User: The target is a SnoaL-like domain-containing protein from Sphingomonadales. What site does my 65-residue minibinder face?

Target sequence: MSAEAALRRTAERYALGADRRDKTLWREVLADDVEITGPGFAIVGREANLGSIDHLAHAFKATRHVVHDQDVTVEGDTARGETRSTAEHRMTGPDGRDLLLVWAIRYQDCWRREGESWKFTRRALIVDWEELRPVGDVGGGAA

Starting binder: PSPELEKIRQELKEQAKGLEGYPRDAILWFLNNTTFDEEAKETAIEMVEAAKKGDKDTLGTLFSV

Computed backbone of the complex, before any changes:
Amino acid sequence: MSAEAALRRTAERYALGADRRDKTLWREVLADDVEITGPGFAIVGREANLGSIDHLAHAFKATRHVVHDQDVTVEGDTARGETRSTAEHRMTGPDGRDLLLVWAIRYQDCWRREGESWKFTRRALIVDWEELRPVGDVGGGAA
Amino acid sequence: PSPELEKIRQELKEQAKGLEGYPRDAILWFLNNTTFDEEAKETAIEMVEAAKKGDKDTLGTLFSV
């Protein structure tokens, strides 16, 4: 597997870990010293960052993170670049409506190779825009 | 972190301890694990206020990964 393919796999496994509420998956893709930042937060350390899985699980009925393209530079055992993603968050609005919060995300990423895998050492989330729209189950009615 | 920010972090922790359930646990986790700068302070204040109101939607959207 090329380094670039491995960097993409790490981003895809991060997304699956978030969406499946799978802390074991996140432990496999985060370096022990990882820093994850976004609007209004910065959290350092692999174990500390697992708490975001609990937050997602409590806050949203479901999430779906889709990995689009990456633009990366590999330099020996480290890499940096940008991962573009869409994050969908299913939730119930204040009036009981079923809603979808959608974020257009650019992650500013750093990785380190650890054995046969590449792990995040930094992931900075930039939200370029958001949408909030009505949503429903397949074949269902409102809410 | 400045002494002023650290004092505010501790005050917010005491407020969060007065909450119940997931909102208490989420806010305490955030306060203990985030780099507590001015932006984290504003986020934590919003989390506490949303929790007091029972505003689940605001609490849920204050950060994501």

Expert: The site spans target helices, strands and loops, with nonpolar side chains such as Phe41, Ile43 and Met91, the histidines His55 and His58, and accessible backbone at Ala42. The binder meets it mainly through its second and fourth helices and adjoining loops. All structures and outcomes here are computed rather than measured. Each round is compared with the reference, the best design so far.

User: What does the substitution Y22L do?

Expert: Tyr22, in the binder's second helix, lies against target His55 and His58 and hydrogen-bonds to His55. With leucine the design ranks far worse. No reliable bound arrangement emerges, so contacts cannot explain the drop, though leucine lacks both the ring and the hydroxyl.

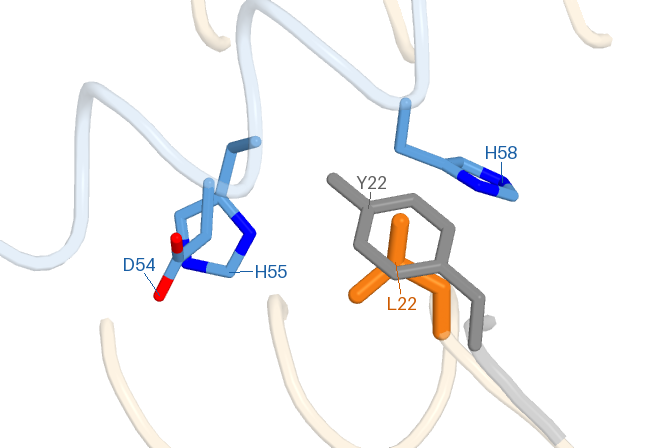
Y22L near target Asp54, His55 and His58, with the old side chain gray, the new one orange and target residues blue. Dashes in these pictures mark polar contacts in a single prediction; the text counts only contacts that most of the models share.

User: What about T61R?

Expert: Thr61, in the binder's fourth helix, touches target Met91 and Leu101. This variant ranks far better and becomes the reference. Arginine keeps both contacts and adds a salt bridge to target Glu130. Its long stem probably suits the nonpolar patch while carrying a positive charge out to the acid.

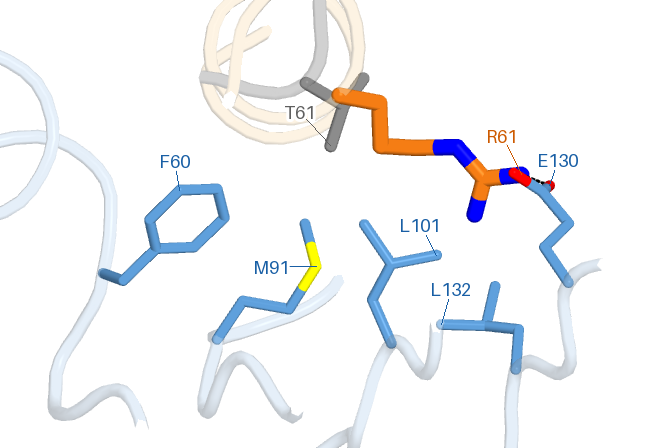
T61R beside target Met91, Leu101 and Glu130.

User: How does W29E fare?

Expert: Trp29, in the binder's second helix, covers target Ile43, Gly51 and Ser52 and hydrogen-bonds to the Ala48 backbone. Glutamate ranks far worse. It hydrogen-bonds to target His55, but the ring's contacts vanish, along with several elsewhere. A smaller, charged side chain seems a poor replacement for that broad surface.

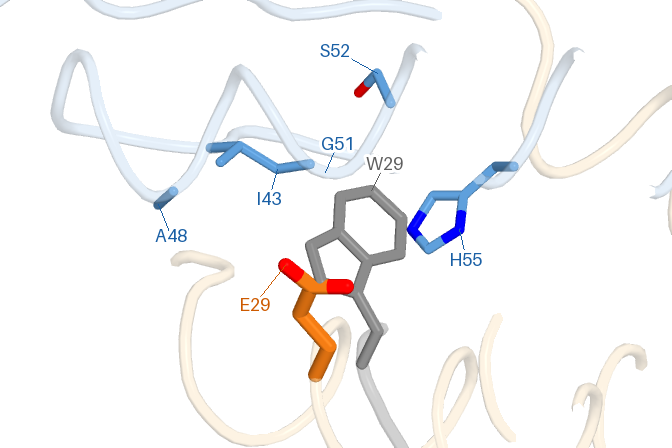
W29E among target Ile43, Ala48, Gly51, Ser52 and His55.

User: And F63Y?

Expert: Phe63, in the binder's tail, nestles among target Phe41, Ile43, Ser52 and His55, and its backbone hydrogen-bonds to His55. The substitution ranks worse. Tyrosine retains all of this and adds a hydrogen bond to Ser52, so the contacts offer no clear cause. Taking its hydroxyl out of water may cost more than the bond repays.

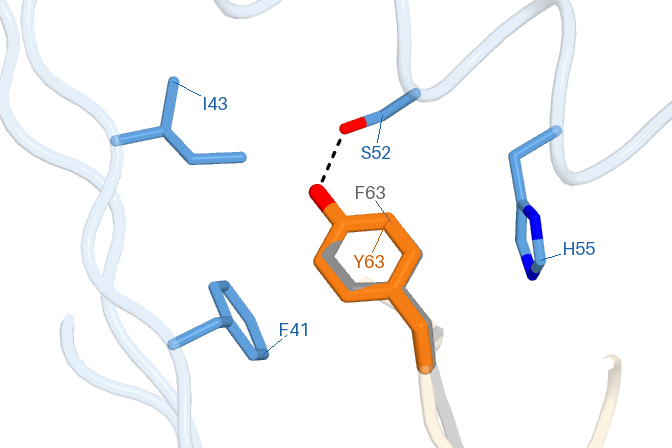
F63Y with target Phe41, Ile43, Ser52 and His55.

User: What happens with T34F?

Expert: Thr34, in the loop after the binder's second helix, hydrogen-bonds to the backbone of target Ala42. The result ranks far worse, and the binder cannot be placed with confidence. One possibility is that a bulky ring has no room so close to the target strand.

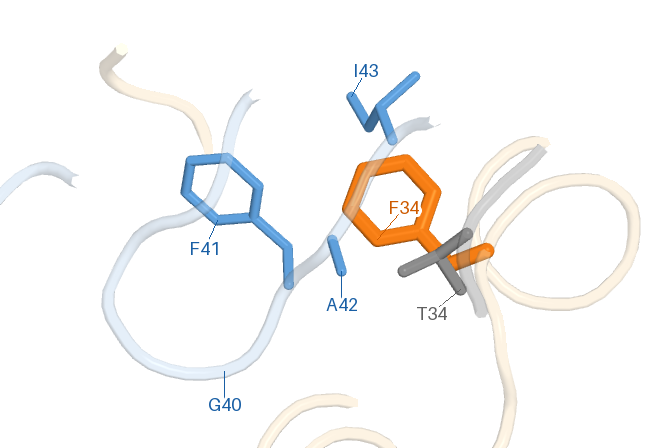
T34F alongside target Gly40, Phe41, Ala42 and Ile43.

User: How does Y22N compare?

Expert: In the reference, binder Tyr22 rests on target His55 and His58, hydrogen-bonding to both the side chain and backbone of His55. Asparagine ranks far worse. It touches and hydrogen-bonds to His58 alone, while binder Phe63 loses target Phe41 and Ile43. A short polar group apparently cannot span both histidines as tyrosine does.

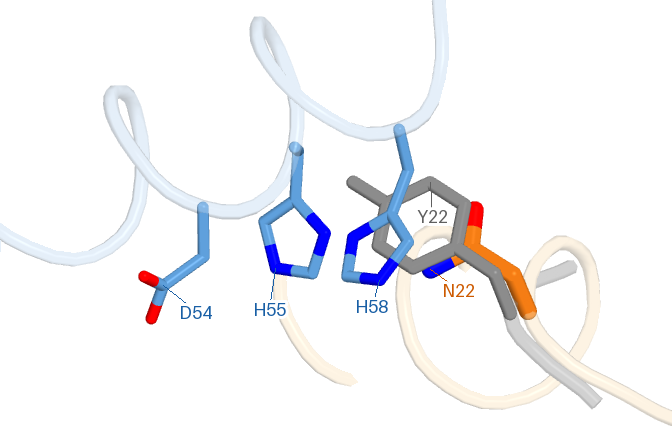
Y22N near target Asp54, His55 and His58.

User: What about F63S?

Expert: This removes the binder ring lying among target Phe41, Ile43, Ser52 and His55, and the design ranks worse. Serine reaches only His55, and binder Tyr22 loses its hydrogen bond to that side chain. Together with the tyrosine result, this suggests a preference for nonpolar bulk here.

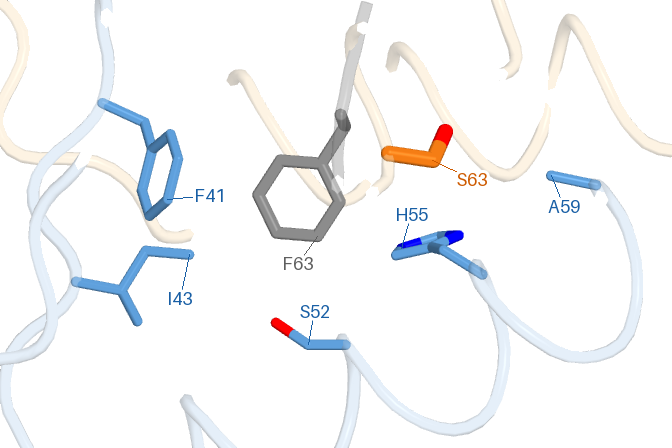
F63S with target Phe41, Ile43, Ser52 and His55.

User: What does D57F do?

Expert: Asp57, in the binder's fourth helix, contacts target Met91 and Gly93. Phenylalanine ranks far better and joins Arg61 in the new reference. The ring keeps those contacts and extends to target Pro94, Leu99 and Leu132, while the backbone of binder Gly60 gains a hydrogen bond to target His55. This greasy patch probably accommodates a ring much more readily than a charge.

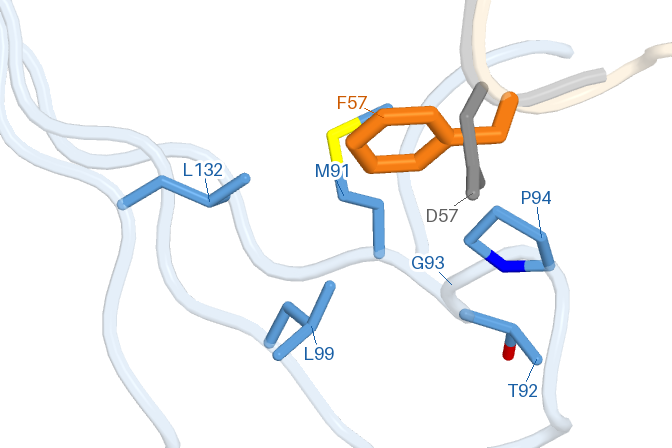
D57F among target Met91, Gly93, Pro94, Leu99 and Leu132.

User: What if Y22N, N33I and T34K come together?

Expert: Binder Tyr22 meets target His55 and His58, binder Asn33 touches target Ala48, and binder Thr34 hydrogen-bonds to the target's Ala42 backbone. The combination ranks far worse. Asn22 retains only His58, Ile33 meets target Phe41, and Lys34 merely grazes target Ala42 and Val44. Binder Thr35 and Thr43 also lose their hydrogen bonds to the target backbone. Y22N was damaging alone and probably contributes, but this round cannot separate the three.

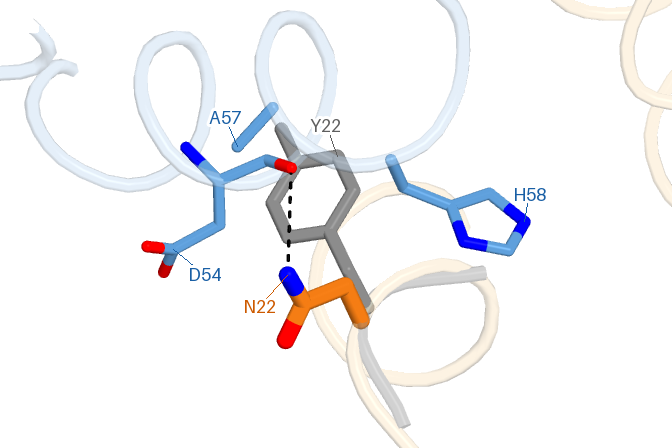
Y22N near target Asp54, Ala57 and His58, with the old binder overlaid on the new pose.

User: And A26F, T34A and R61T together?

Expert: Ala26, in the binder's second helix, hardly reaches target His55. Binder Thr34 bonds to the target's Ala42 backbone, and binder Arg61 touches target Leu101 and pairs with Glu130. This design ranks better, so all three substitutions enter the reference. Phe26 now lies against His55, Ala34 only brushes target Ala42 and Ile43, and Thr61 contacts target Met91 and Leu101 without the salt bridge. The added ring may outweigh the lost polar contacts, but no variant isolates it.

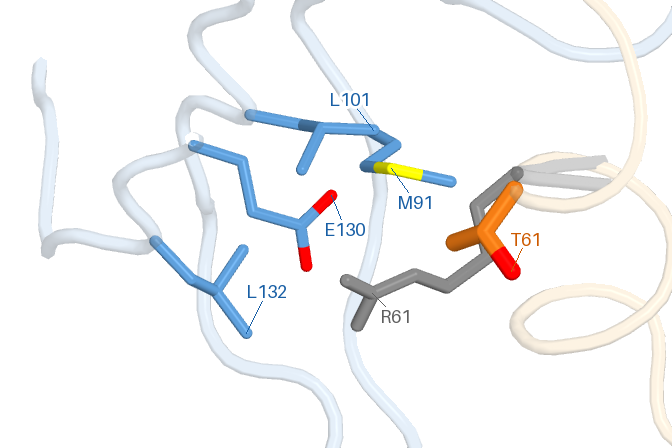
R61T beside target Met91, Leu101 and Glu130.

User: How about E39S?

Expert: Glu39, in the binder's third helix, makes only glancing contact with target Gly40. The ranking is about the same, and the reference stays. Serine is just as peripheral, which probably explains why removing the charge matters little.

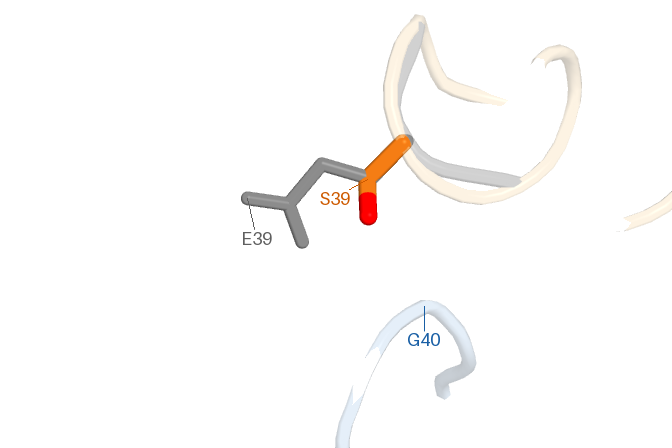
E39S near target Gly40.

User: What does N33M change?

Expert: Asn33, in the binder's second helix, sits against target Ala48. Methionine ranks roughly level and is not carried forward. It touches the same alanine, and binder Thr35 gains contact with target Ala42. The longer side chain seems to find little extra surface to cover.

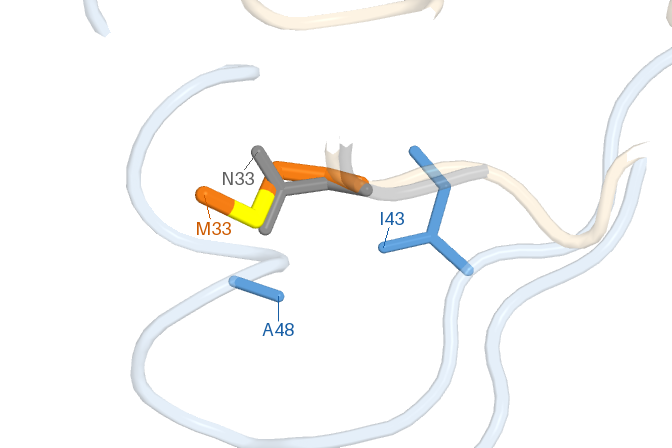
N33M beside target Ile43 and Ala48.

User: What about T43K, F63L and S64P together?

Expert: Thr43, in the binder's third helix, touches target Gly40 and hydrogen-bonds to its backbone. Binder Phe63 contacts target Phe41, Ile43, Ser52 and His55, while binder Ser64 bonds to target His89 and touches Trp103. The ranking hardly moves, leaving the reference in place. Lys43 bonds to the backbone of target Pro39, Leu63 keeps Phe41 and His55, and Pro64 meets target Trp103, Leu125 and Val127. Gains and losses may cancel, so none is shown to be neutral alone.

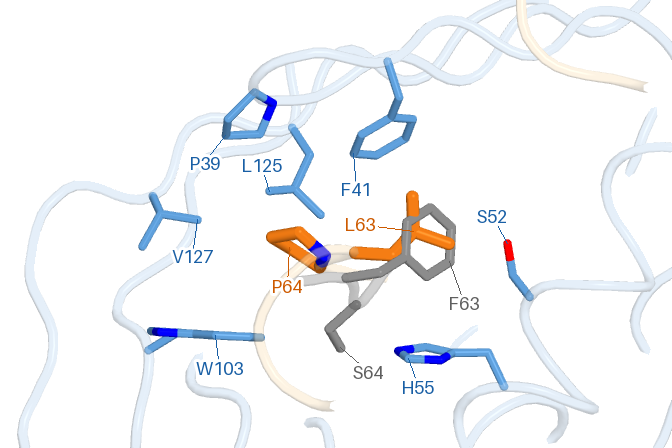
S64P and F63L with target Phe41, His55, Trp103, Leu125 and Val127.

User: How does F30D fare?

Expert: Phe30, in the binder's second helix, leans on target Phe41. Aspartate ranks worse. It finds no lasting partner, and although binder Thr35 and Glu39 gain hydrogen bonds to the target backbone, binder Thr43 loses its own. Giving up the contact between two aromatic rings is the likely cost.

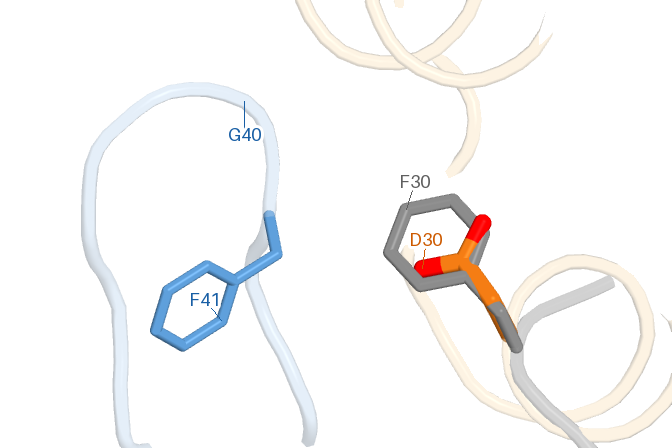
F30D near target Gly40 and Phe41.

User: And V65W?

Expert: Val65, at the binder's C-terminus, touches target Trp26, Phe41 and Ser52. With tryptophan the design ranks worse. It trades Phe41 for target Leu56, and its backbone bonds to target Tyr107, but binder Trp29, Thr43 and Phe63 each give up an interaction. The large ring may nudge the rest of the interface out of position.

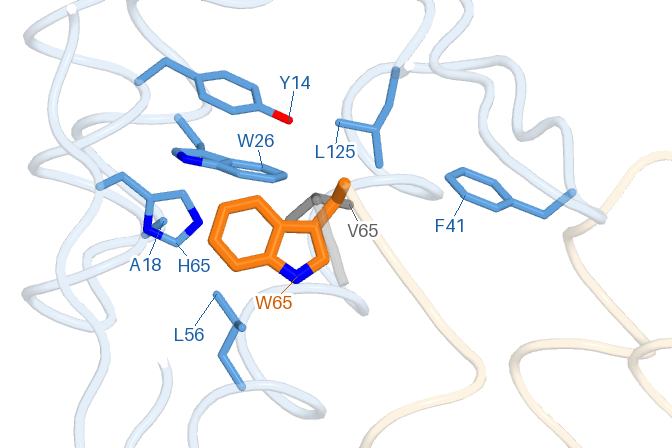
V65W among target Tyr14, Trp26, Phe41 and Leu56.

User: What happens with Y22F, L59V and G60Q?

Expert: Binder Tyr22 rests on target His55 and His58. In the binder's fourth helix, Leu59 skims that same His55 and Gly60 hydrogen-bonds to it through the backbone. Together the substitutions rank worse. Phe22 contacts target His58 and Ala59, Val59 has no consistent contact, and Gln60 touches target Met91 and Ala59, bonding to the latter's backbone. Binder Trp29 also loses its bond to target Ala48. Withdrawal from His55 may be responsible, though no single substitution can be blamed.

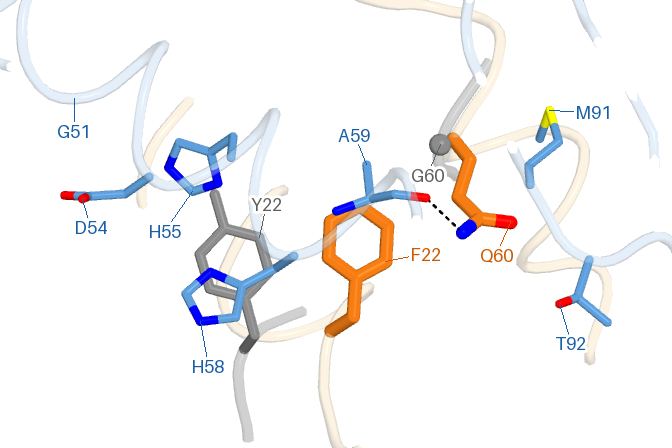
G60Q and Y22F with target His55, His58, Ala59 and Met91.

User: Which design ranks best overall?

Expert: The reference set in the tenth round, which differs from the start by A26F, T34A and D57F. It ranks far better than the starting binder, and its interface is predicted with confidence.

Final binder: PSPELEKIRQELKEQAKGLEGYPRDFILWFLNNATFDEEAKETAIEMVEAAKKGDKFTLGTLFSV

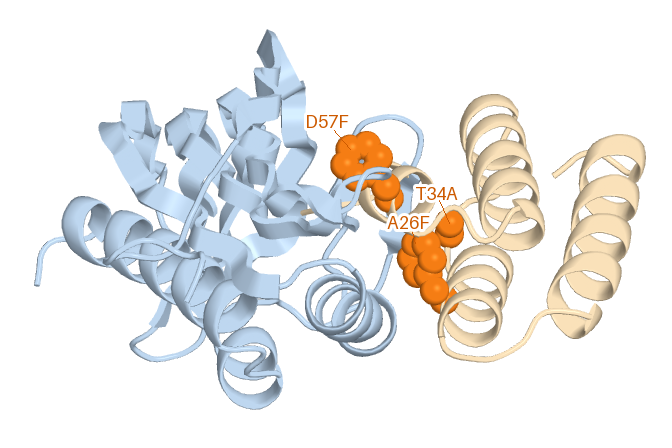
The final complex, with the target pale blue, the binder pale orange and the side chains changed by A26F, T34A and D57F as orange spheres.

User: What does this target want from a binder?

Expert: The predictions favor an aromatic face on the binder's second helix: Tyr22 against target His55 and His58, Trp29 over target Ile43 and Gly51, and Phe30 against target Phe41. Binder Phe26 extends that face, although its own contribution is untested. Binder position 57 favors a nonpolar ring for the target patch around Pro94, Leu99 and Leu132. At binder position 61, arginine reaching target Glu130 ranks far better than threonine when changed alone, even though the best design lacks it.

In the binder's tail, the predictions favor a nonpolar side chain at 63 and valine over tryptophan at 65. Small residues appear to suit binder position 34, where neighboring Thr35 pairs with the target's Ala42 backbone, while binder positions 33 and 39 tolerate the single changes tried. The predictions argue against bulk at 34, against shrinking the rings at 22, 29 and 30, and against assuming that an extra hydrogen bond will make up for lost nonpolar contact.